# Tuning a nanobody against a YlxR domain protein

The target is the YlxR domain-containing protein from a Deltaproteobacteria bacterium.

Target sequence: MSRRHVPIRSCIVCGTKKEKEALLRITLKDGRPVLDRERRMGGRGAYLCPRRECLEGLMKRKERLSYALRRSIPSQDIESFAGGLIREWGEEGE

Starting nanobody, numbered sequentially rather than by an antibody scheme: QVQLQESGGGLVQAGGSLRLSCAASGNIRRFIYMGWYRQAPGKEREFVAAIILKDIINYADSVKGRFTISRDNAKNTVYLQMNSLKPEDTAVYYCASELTTYWGQGTQVTVSS

Backbone model:
Amino acid sequence: MSRRHVPIRSCIVCGTKKEKEALLRITLKDGRPVLDRERRMGGRGAYLCPRRECLEGLMKRKERLSYALRRSIPSQDIESFAGGLIREWGEEGE
Amino acid sequence: QVQLQESGGGLVQAGGSLRLSCAASGNIRRFIYMGWYRQAPGKEREFVAAIILKDIINYADSVKGRFTISRDNAKNTVYLQMNSLKPEDTAVYYCASELTTYWGQGTQVTVSS
Repeated sequence: MSRRHVPIRSCIVCGTKKEKEALLRITLKDGRPVLDRERRMGGRGAYLCPRRECLEGLMKRKERLSYALRRSIPSQDIESFAGGLIREWGEEGE
Repeated sequence: QVQLQESGGGLVQAGGSLRLSCAASGNIRRFIYMGWYRQAPGKEREFVAAIILKDIINYADSVKGRFTISRDNAKNTVYLQMNSLKPEDTAVYYCASELTTYWGQGTQVTVSS
């Protein structure tokens, strides 16, 4: 009963399991990683903790995103995506 | 080291409203995640609402349309406006930050029929 109300997902960086609404959802748009801010995009999703360690960890573990999305994504596209999240984090916290 | 303090709970009649506040203090330069959870007696703590980054807002299905989460960055405070309250909303409401690394002490909400 309770599991059916809120699906659980694992963070691709740290492995922590949380309700998917508590995690950032990443998907592909035109082959590029994008953050699904409104949770309305289709396709396979990858999930990431909204924590500094996990945002930074994605930059260090780029293969995790390609693995989770079942798609070979160029490293520079992953770097651009992760760098954008880190900048947004800094603007919100700094 | 973040400290979270909830306030605004209380006893209210069904159909009524309450506004919960969660004030954050300590090393709080970044508010990437602020969330509300609740725990009724004999039940597990369950997700209610979260605000993530600038503008990502998620709600549990049971509260959509009745509850609104908002944030005042100048005060390092997150709010939960609870309208059209029902007896099944009775619970201790907890604020969480850094996903669920930091928790507040909880504030009791009791909705009487």

All structures and binding outcomes described here are computed predictions, not measurements.

## Trial 1

What happens when the binder takes Phe31→Arg, Tyr33→Phe and Leu99→Lys? In CDR1, Phe31 has no steady partner, while Tyr33 rests on target Ala22 and Pro50. Leu99, in CDR3, contacts those two plus target Lys18, Cys49 and Arg51.

Result: The combination is predicted to stabilize the complex greatly and becomes the baseline. Phe33 keeps both partners, while Arg31 and Lys99 only graze target Trp89 and Glu53, respectively. Binder Arg30 and Phe47 gain backbone hydrogen bonds to target Trp89 and Glu19, binder Glu98 meets target Arg51, and binder Thr100 leaves target Lys18. The binder may settle better overall, but no single mutation can be credited.

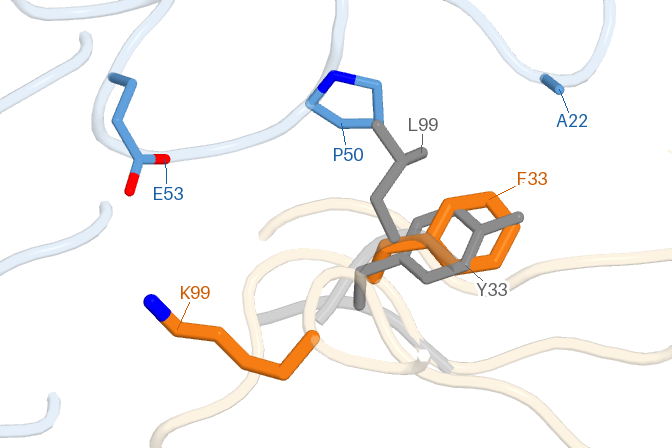
Leu99→Lys and Tyr33→Phe, with the old binder overlaid on the new pose, old side chains gray, new ones orange, and target Ala22, Pro50 and Glu53 blue. The close-ups each come from a single predicted structure, whose polar contacts are dashed; only those that persist from model to model count as bonds in the text.

## Trial 2

How does CDR1 respond to Ile28→Phe, Arg30→Ile and Phe33→Lys? Ile28 has no lasting contact, Arg30 meets target Trp89, Gly93 and Glu94, and Phe33 covers target Ala22 and Pro50.

Result: The set is predicted to be strongly deleterious, so the baseline stays. No reliable pose emerges. Placing a charge on the nonpolar patch is one possible cause.

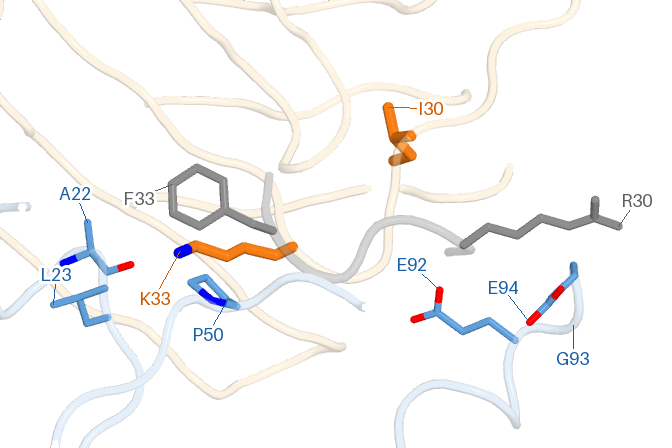
Arg30→Ile and Phe33→Lys, overlaid on the earlier pose, with target Ala22, Pro50, Gly93 and Glu94.

## Trial 3

What does Phe33→Gln do alone, putting a polar amide where the binder's ring meets target Ala22 and Pro50?

Result: It is predicted to destabilize the complex greatly and is dropped. Gln33 retains Pro50 but loses Ala22, probably because it lacks the broad nonpolar face that spans both.

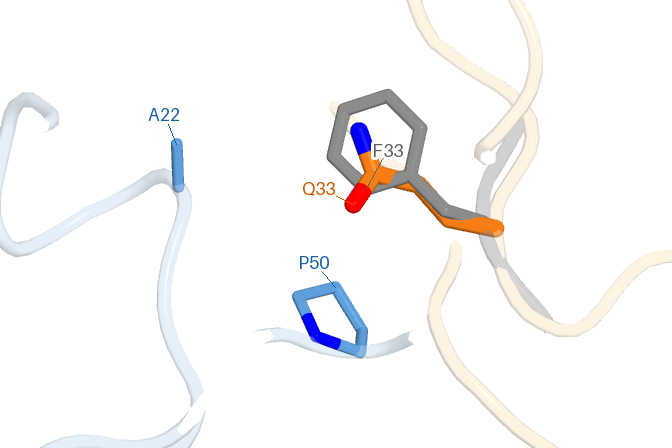
Phe33→Gln beside target Ala22 and Pro50.

## Trial 4

Asn58, in CDR2, lies against target Glu21 and hydrogen-bonds to its backbone. What follows from Asn58→Met?

Result: A strongly deleterious effect is predicted, and Asn58 stays. The variant cannot be placed with confidence. Methionine has no amide, so losing the hydrogen bond is a plausible cause.

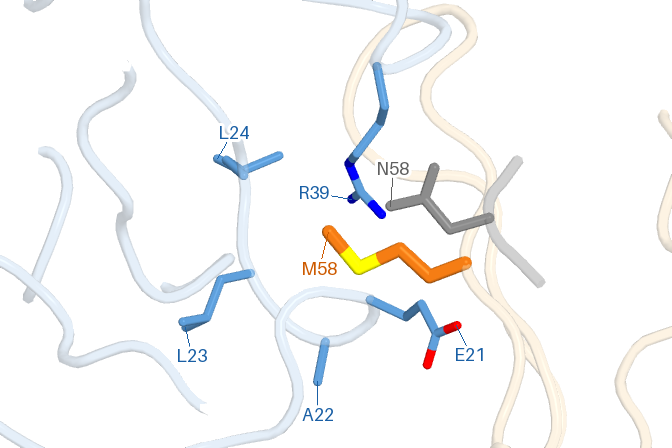
Asn58→Met with target Glu21, Ala22 and Arg39.

## Trial 5

What about Phe33→Val, Leu53→Ile and Lys54→Tyr together? Binder Phe33 sits on target Ala22 and Pro50. In CDR2, Leu53 contacts target Leu24, Glu88 and Trp89, while Lys54 brushes Glu88.

Result: The trio is predicted to destabilize the complex severely and is discarded. There is no dependable pose to inspect. Valine may be too short to replace the ring, though the other mutations could contribute.

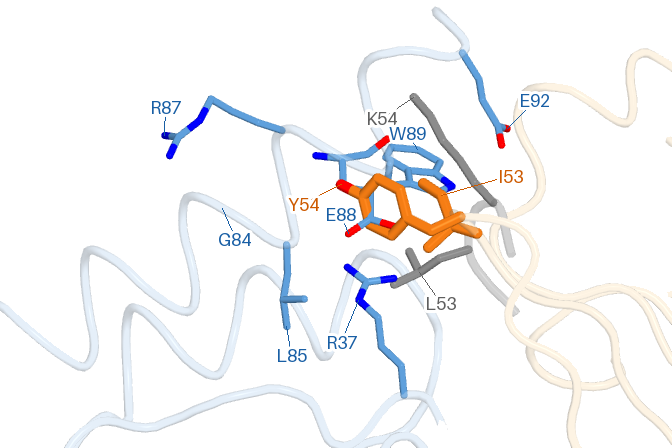
Lys54→Tyr and Leu53→Ile, overlaid on the earlier pose, with target Arg37, Glu88 and Trp89.

## Trial 6

Ile32, in CDR1, touches target Pro50, Arg51 and Trp89. What comes of moving its branch point with Ile32→Leu?

Result: The mutation is predicted to be beneficial and joins the baseline. Leu32 keeps those partners and reaches Arg52 and Leu55 in a target helix, while binder Ile52 gains target Ala22. The two side chains are equal in size, so leucine's shape probably fits better.

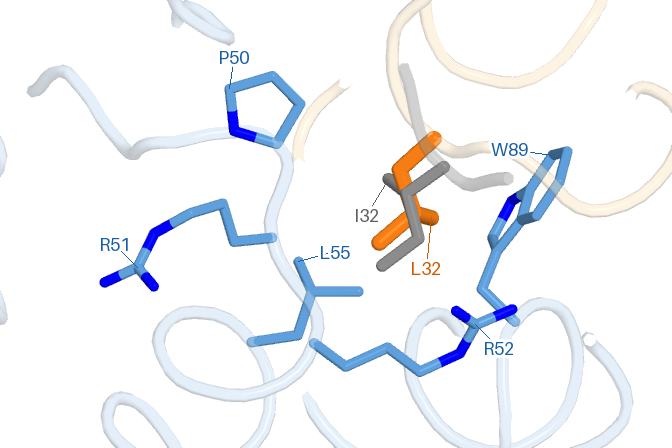
Ile32→Leu among target Pro50, Arg51, Arg52, Leu55 and Trp89.

## Trial 7

Tyr59, in CDR2, only skims target Glu21. How does Tyr59→Asp fare?

Result: It is predicted to be deleterious and is not kept. Asp59 lightly touches target Glu21 and Arg39, and binder Asn58 gains packing and a hydrogen bond with that arginine. Repulsion from Glu21 may outweigh these gains.

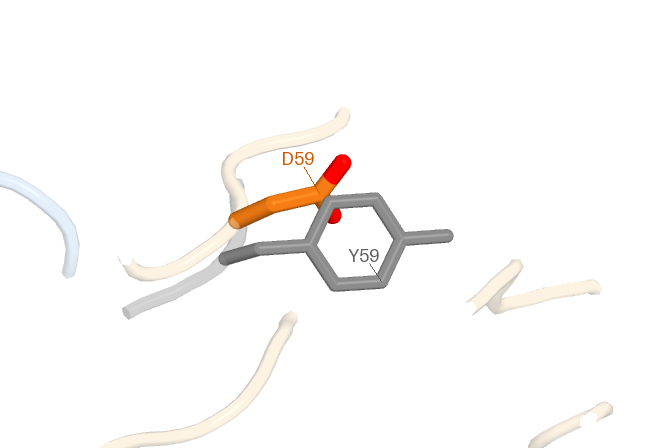
Tyr59→Asp, with no target residue near enough to draw.

## Trial 8

What is the effect of Phe33→Trp, Lys54→Pro and Glu98→Arg? Binder Phe33 covers target Ala22 and Pro50, and Lys54 now leans on target Trp89. Glu98, in CDR3, contacts target Arg51 and forms a salt bridge with target Arg52.

Result: Together they are predicted to be highly deleterious, leaving the baseline unchanged. No trustworthy pose is found. Reversing a charge beside two arginines is one suspect, as are the larger ring and proline's constraint on the loop.

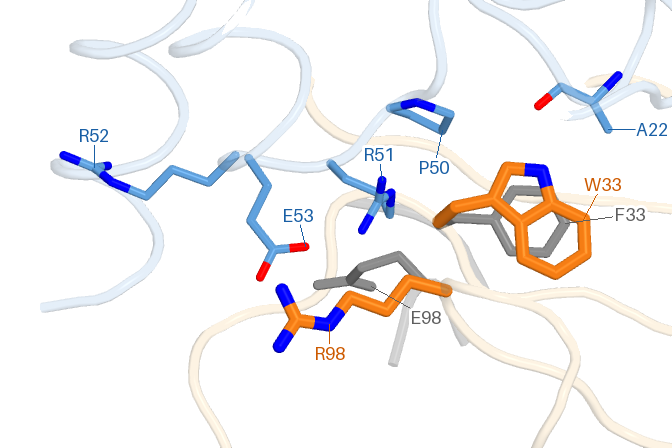
Glu98→Arg and Phe33→Trp with target Ala22, Pro50, Arg51 and Arg52.

## Trial 9

Arg29, in CDR1, makes only glancing contact with target Trp89. What does Arg29→Ser bring?

Result: Serine is predicted to stabilize the complex and is carried forward. It grazes Trp89 just as arginine does, so the contacts do not explain the gain.

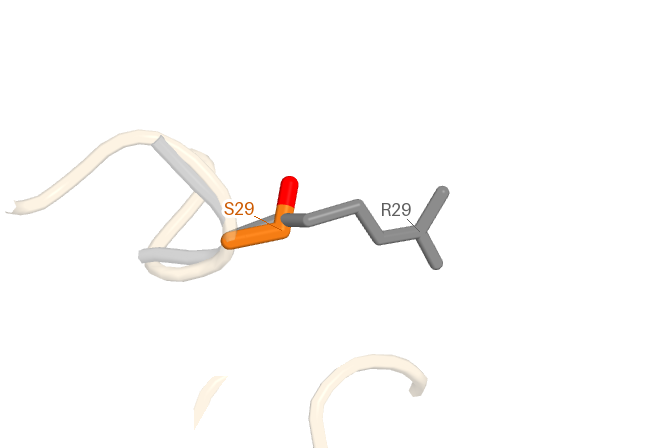
Arg29→Ser, with no target residue within drawing range.

## Trial 10

Binder Lys99 now just reaches target Glu92. What happens with Lys99→Tyr?

Result: The prediction is a large destabilization, so lysine remains. Tyr99 lies against target Lys18, Ala22, Cys49, Pro50 and Arg51 and hydrogen-bonds to the Ala22 backbone. However, binder Phe33 and Ile52 lose target Ala22, and binder Glu98 loses target Arg51. The new ring seems to win its contacts by displacing more useful ones.

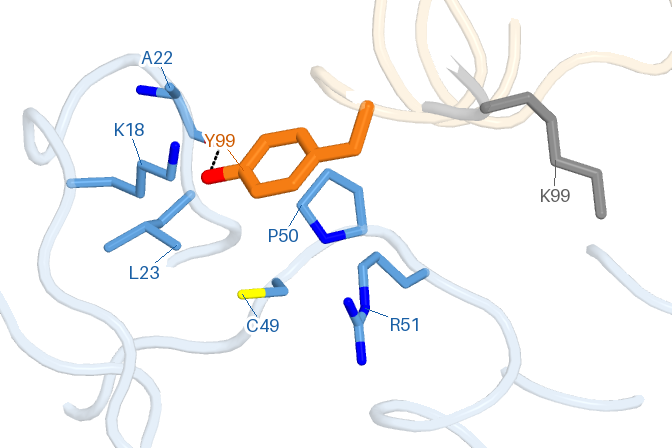
Lys99→Tyr, with the old binder overlaid on the new pose, near target Lys18, Ala22, Pro50 and Arg51.

## Trial 11

Binder Leu32 nestles among target Pro50, Arg51, Leu55 and Trp89. How does this partly basic, partly nonpolar site receive Leu32→Glu?

Result: Glutamate is predicted to be strongly deleterious and is set aside. The pose shifts, and Glu32 retains only Trp89. Binder Arg30 and Phe47 lose their hydrogen bonds, although binder Arg31 gains target Trp89 and binder Glu98 pairs with target Lys18. The site probably needs nonpolar packing more than a countercharge.

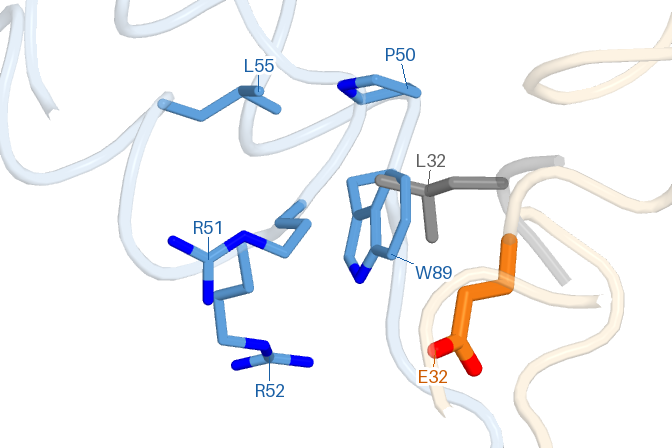
Leu32→Glu with target Pro50, Arg51, Leu55 and Trp89.

## Trial 12

Where do Leu53→Trp, Asn58→Glu and Glu98→Gln lead? On the binder, Leu53 touches target Leu24 and Trp89, Asn58 bonds to the backbone of target Glu21, and Glu98 rests on target Arg51.

Result: They are predicted to destabilize the complex greatly, and none is kept. Without a credible pose, crowding at position 53 and repulsion between Glu58 and target Glu21 remain only possibilities.

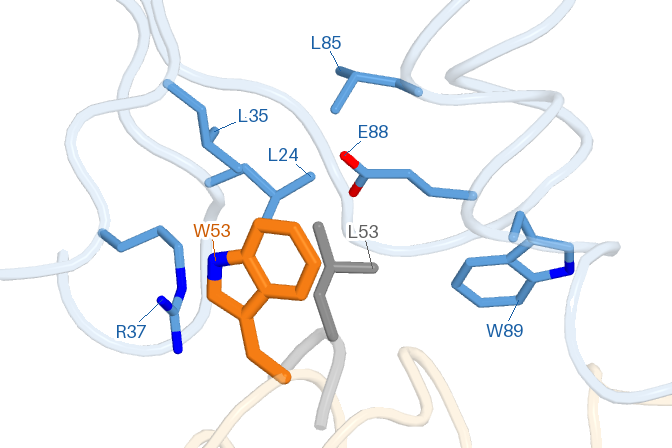
Leu53→Trp with target Leu24, Leu35, Leu85 and Trp89.

## Trial 13

Binder Arg30 lies on target Trp89 and hydrogen-bonds to the backbone of target Glu88, but sits near the like charge of target Arg52. What does Arg30→Gly do to this balance?

Result: Removing the side chain is predicted to be highly deleterious, so Arg30 stays. Gly30 merely brushes target Glu92 and Gly93, and binder Leu32 loses target Leu55. Arginine's contacts apparently outweigh the repulsion, and glycine may also loosen the loop.

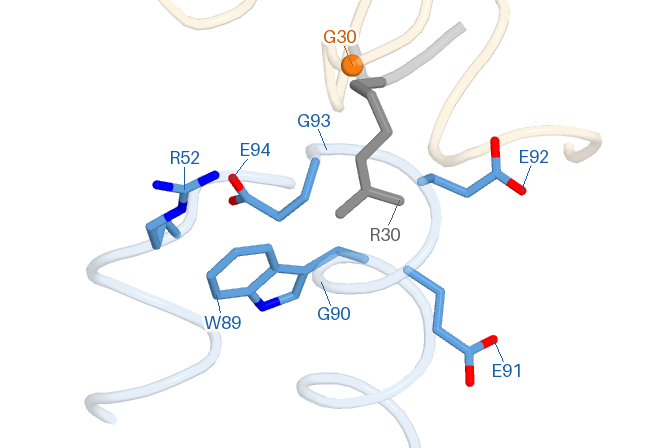
Arg30→Gly near target Arg52, Trp89, Glu92 and Gly93.

## Trial 14

How does Glu98→Arg fare by itself, replacing the binder acid that rests against target Arg51?

Result: The reversal is predicted to destabilize the complex sharply and is rejected. Arg98 forms salt bridges with target Glu53 and Glu94 but lies near the positive Arg51. Binder Arg30 loses its bond to target Glu88, and binder Leu32 loses target Leu55. Repulsion and a disturbed CDR1 likely cost more than the bridges return.

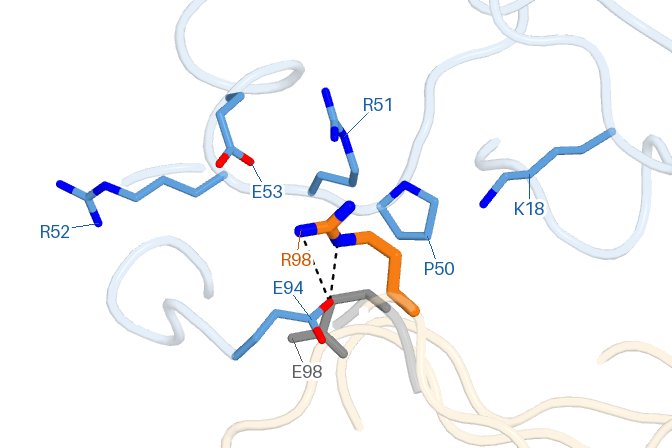
Glu98→Arg with target Arg51, Arg52, Glu53 and Glu94.

## Trial 15

What do Phe33→Leu, Ile52→Leu and Leu53→Arg do together? Binder Phe33 and Ile52 share target Ala22 and Pro50, Ile52 and Leu53 share target Leu24, and Leu53 also meets target Trp89.

Result: This set is predicted to be strongly deleterious, and the baseline holds. No convincing pose appears. Reshaping the nonpolar cluster while adding a charge may break it up.

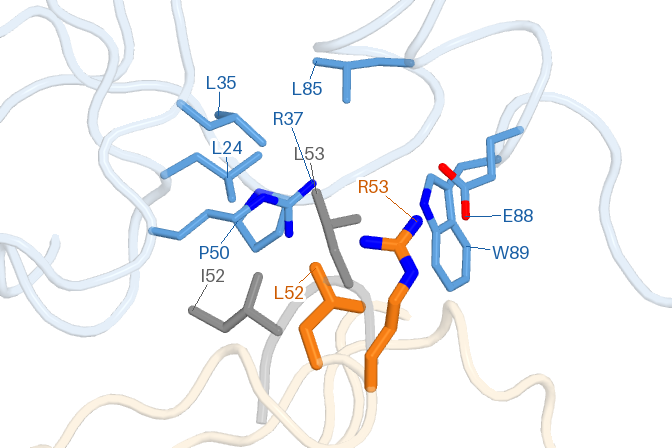
Leu53→Arg and Ile52→Leu, overlaid on the earlier pose, with target Leu24, Arg37, Pro50 and Trp89.

## Trial 16

What if the same binder cluster, which covers target Ala22, Leu24, Pro50 and Trp89, takes Phe33→Val, Ile52→Thr and Leu53→Val?

Result: A large destabilization is predicted, and all three are discarded. The binder's placement is uncertain, but the smaller side chains may leave the interface underfilled.

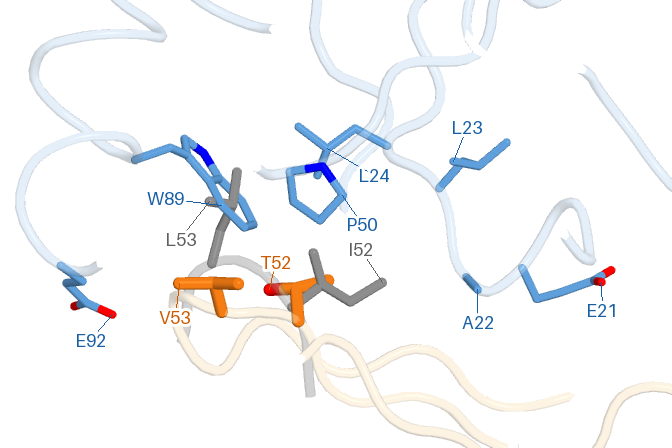
Ile52→Thr and Leu53→Val with target Ala22, Leu24, Pro50 and Trp89.

## Trial 17

Binder Arg31 now forms a salt bridge with target Glu92. What follows from Arg31→Lys, which preserves the charge?

Result: The swap is predicted to be highly deleterious, so arginine remains. The bridge disappears, and binder Arg30 loses its bond to target Glu88, although Lys31 and Arg30 both gain backbone hydrogen bonds to target Trp89. Arginine's reach and forked tip probably matter beyond its charge.

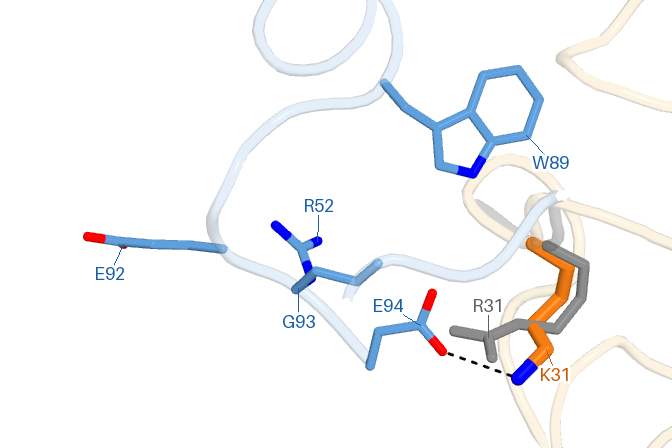
Arg31→Lys near target Trp89 and Glu92.

## Trial 18

What does Phe33→Leu do alone, offering target Ala22 and Pro50 an aliphatic side chain in place of the binder's ring?

Result: Leucine is predicted to destabilize the complex greatly and is not adopted. Like glutamine, it keeps Pro50 but loses Ala22. Binder Arg30 also loses its bond to target Glu88, while binder Ile56 gains target Leu35. Being nonpolar seems insufficient without the ring's shape.

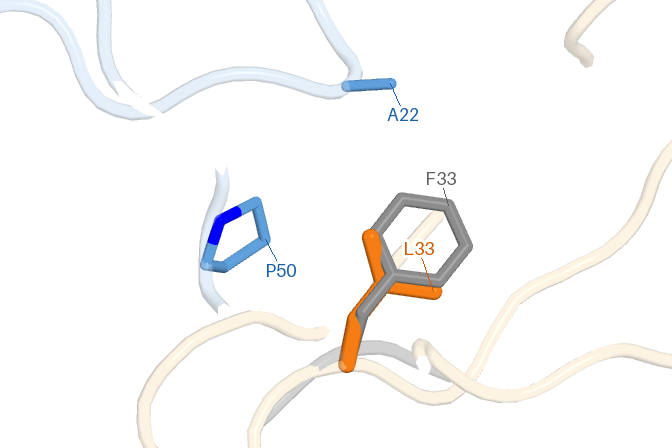
Phe33→Leu beside target Ala22 and Pro50.

## What the predictions favor

The best design is the baseline from trial 9, carrying Arg29→Ser, Phe31→Arg, Ile32→Leu, Tyr33→Phe and Leu99→Lys. Together these are predicted to stabilize the complex greatly relative to the start, with a confidently modelled interface.

Final sequence: QVQLQESGGGLVQAGGSLRLSCAASGNISRRLFMGWYRQAPGKEREFVAAIILKDIINYADSVKGRFTISRDNAKNTVYLQMNSLKPEDTAVYYCASEKTTYWGQGTQVTVSS

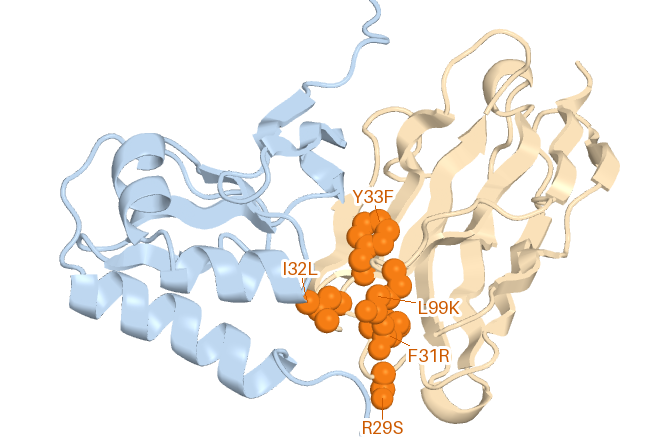
The whole final complex, with the target pale blue, the binder pale orange and side chains that differ from the start as orange spheres.

The predictions favor a closely fitted nonpolar core on the binder. Leucine suits position 32, against target Pro50, Leu55 and Trp89, and phenylalanine suits position 33, spanning target Ala22 and Pro50. Binder Ile52 and Leu53 extend this core over target Leu24, although neither is tested alone.

Around the core, they favor specific polar side chains: arginine at 30 for target Trp89 and the Glu88 backbone, arginine at 31 for target Glu92, asparagine at 58 for the backbone of target Glu21, and glutamate at 98 beside target Arg51. Binder Glu46 and Asp55 form salt bridges with target Arg4 and Arg37, respectively, and binder Phe47 contacts target Glu19, but these positions are untested.

The predictions argue against acids at binder positions 32 and 59, removing the ring at 33, reversing the charge at 98 and adding a bulky tyrosine at 99. New contacts appear to help this binder when they leave its neighboring contacts intact.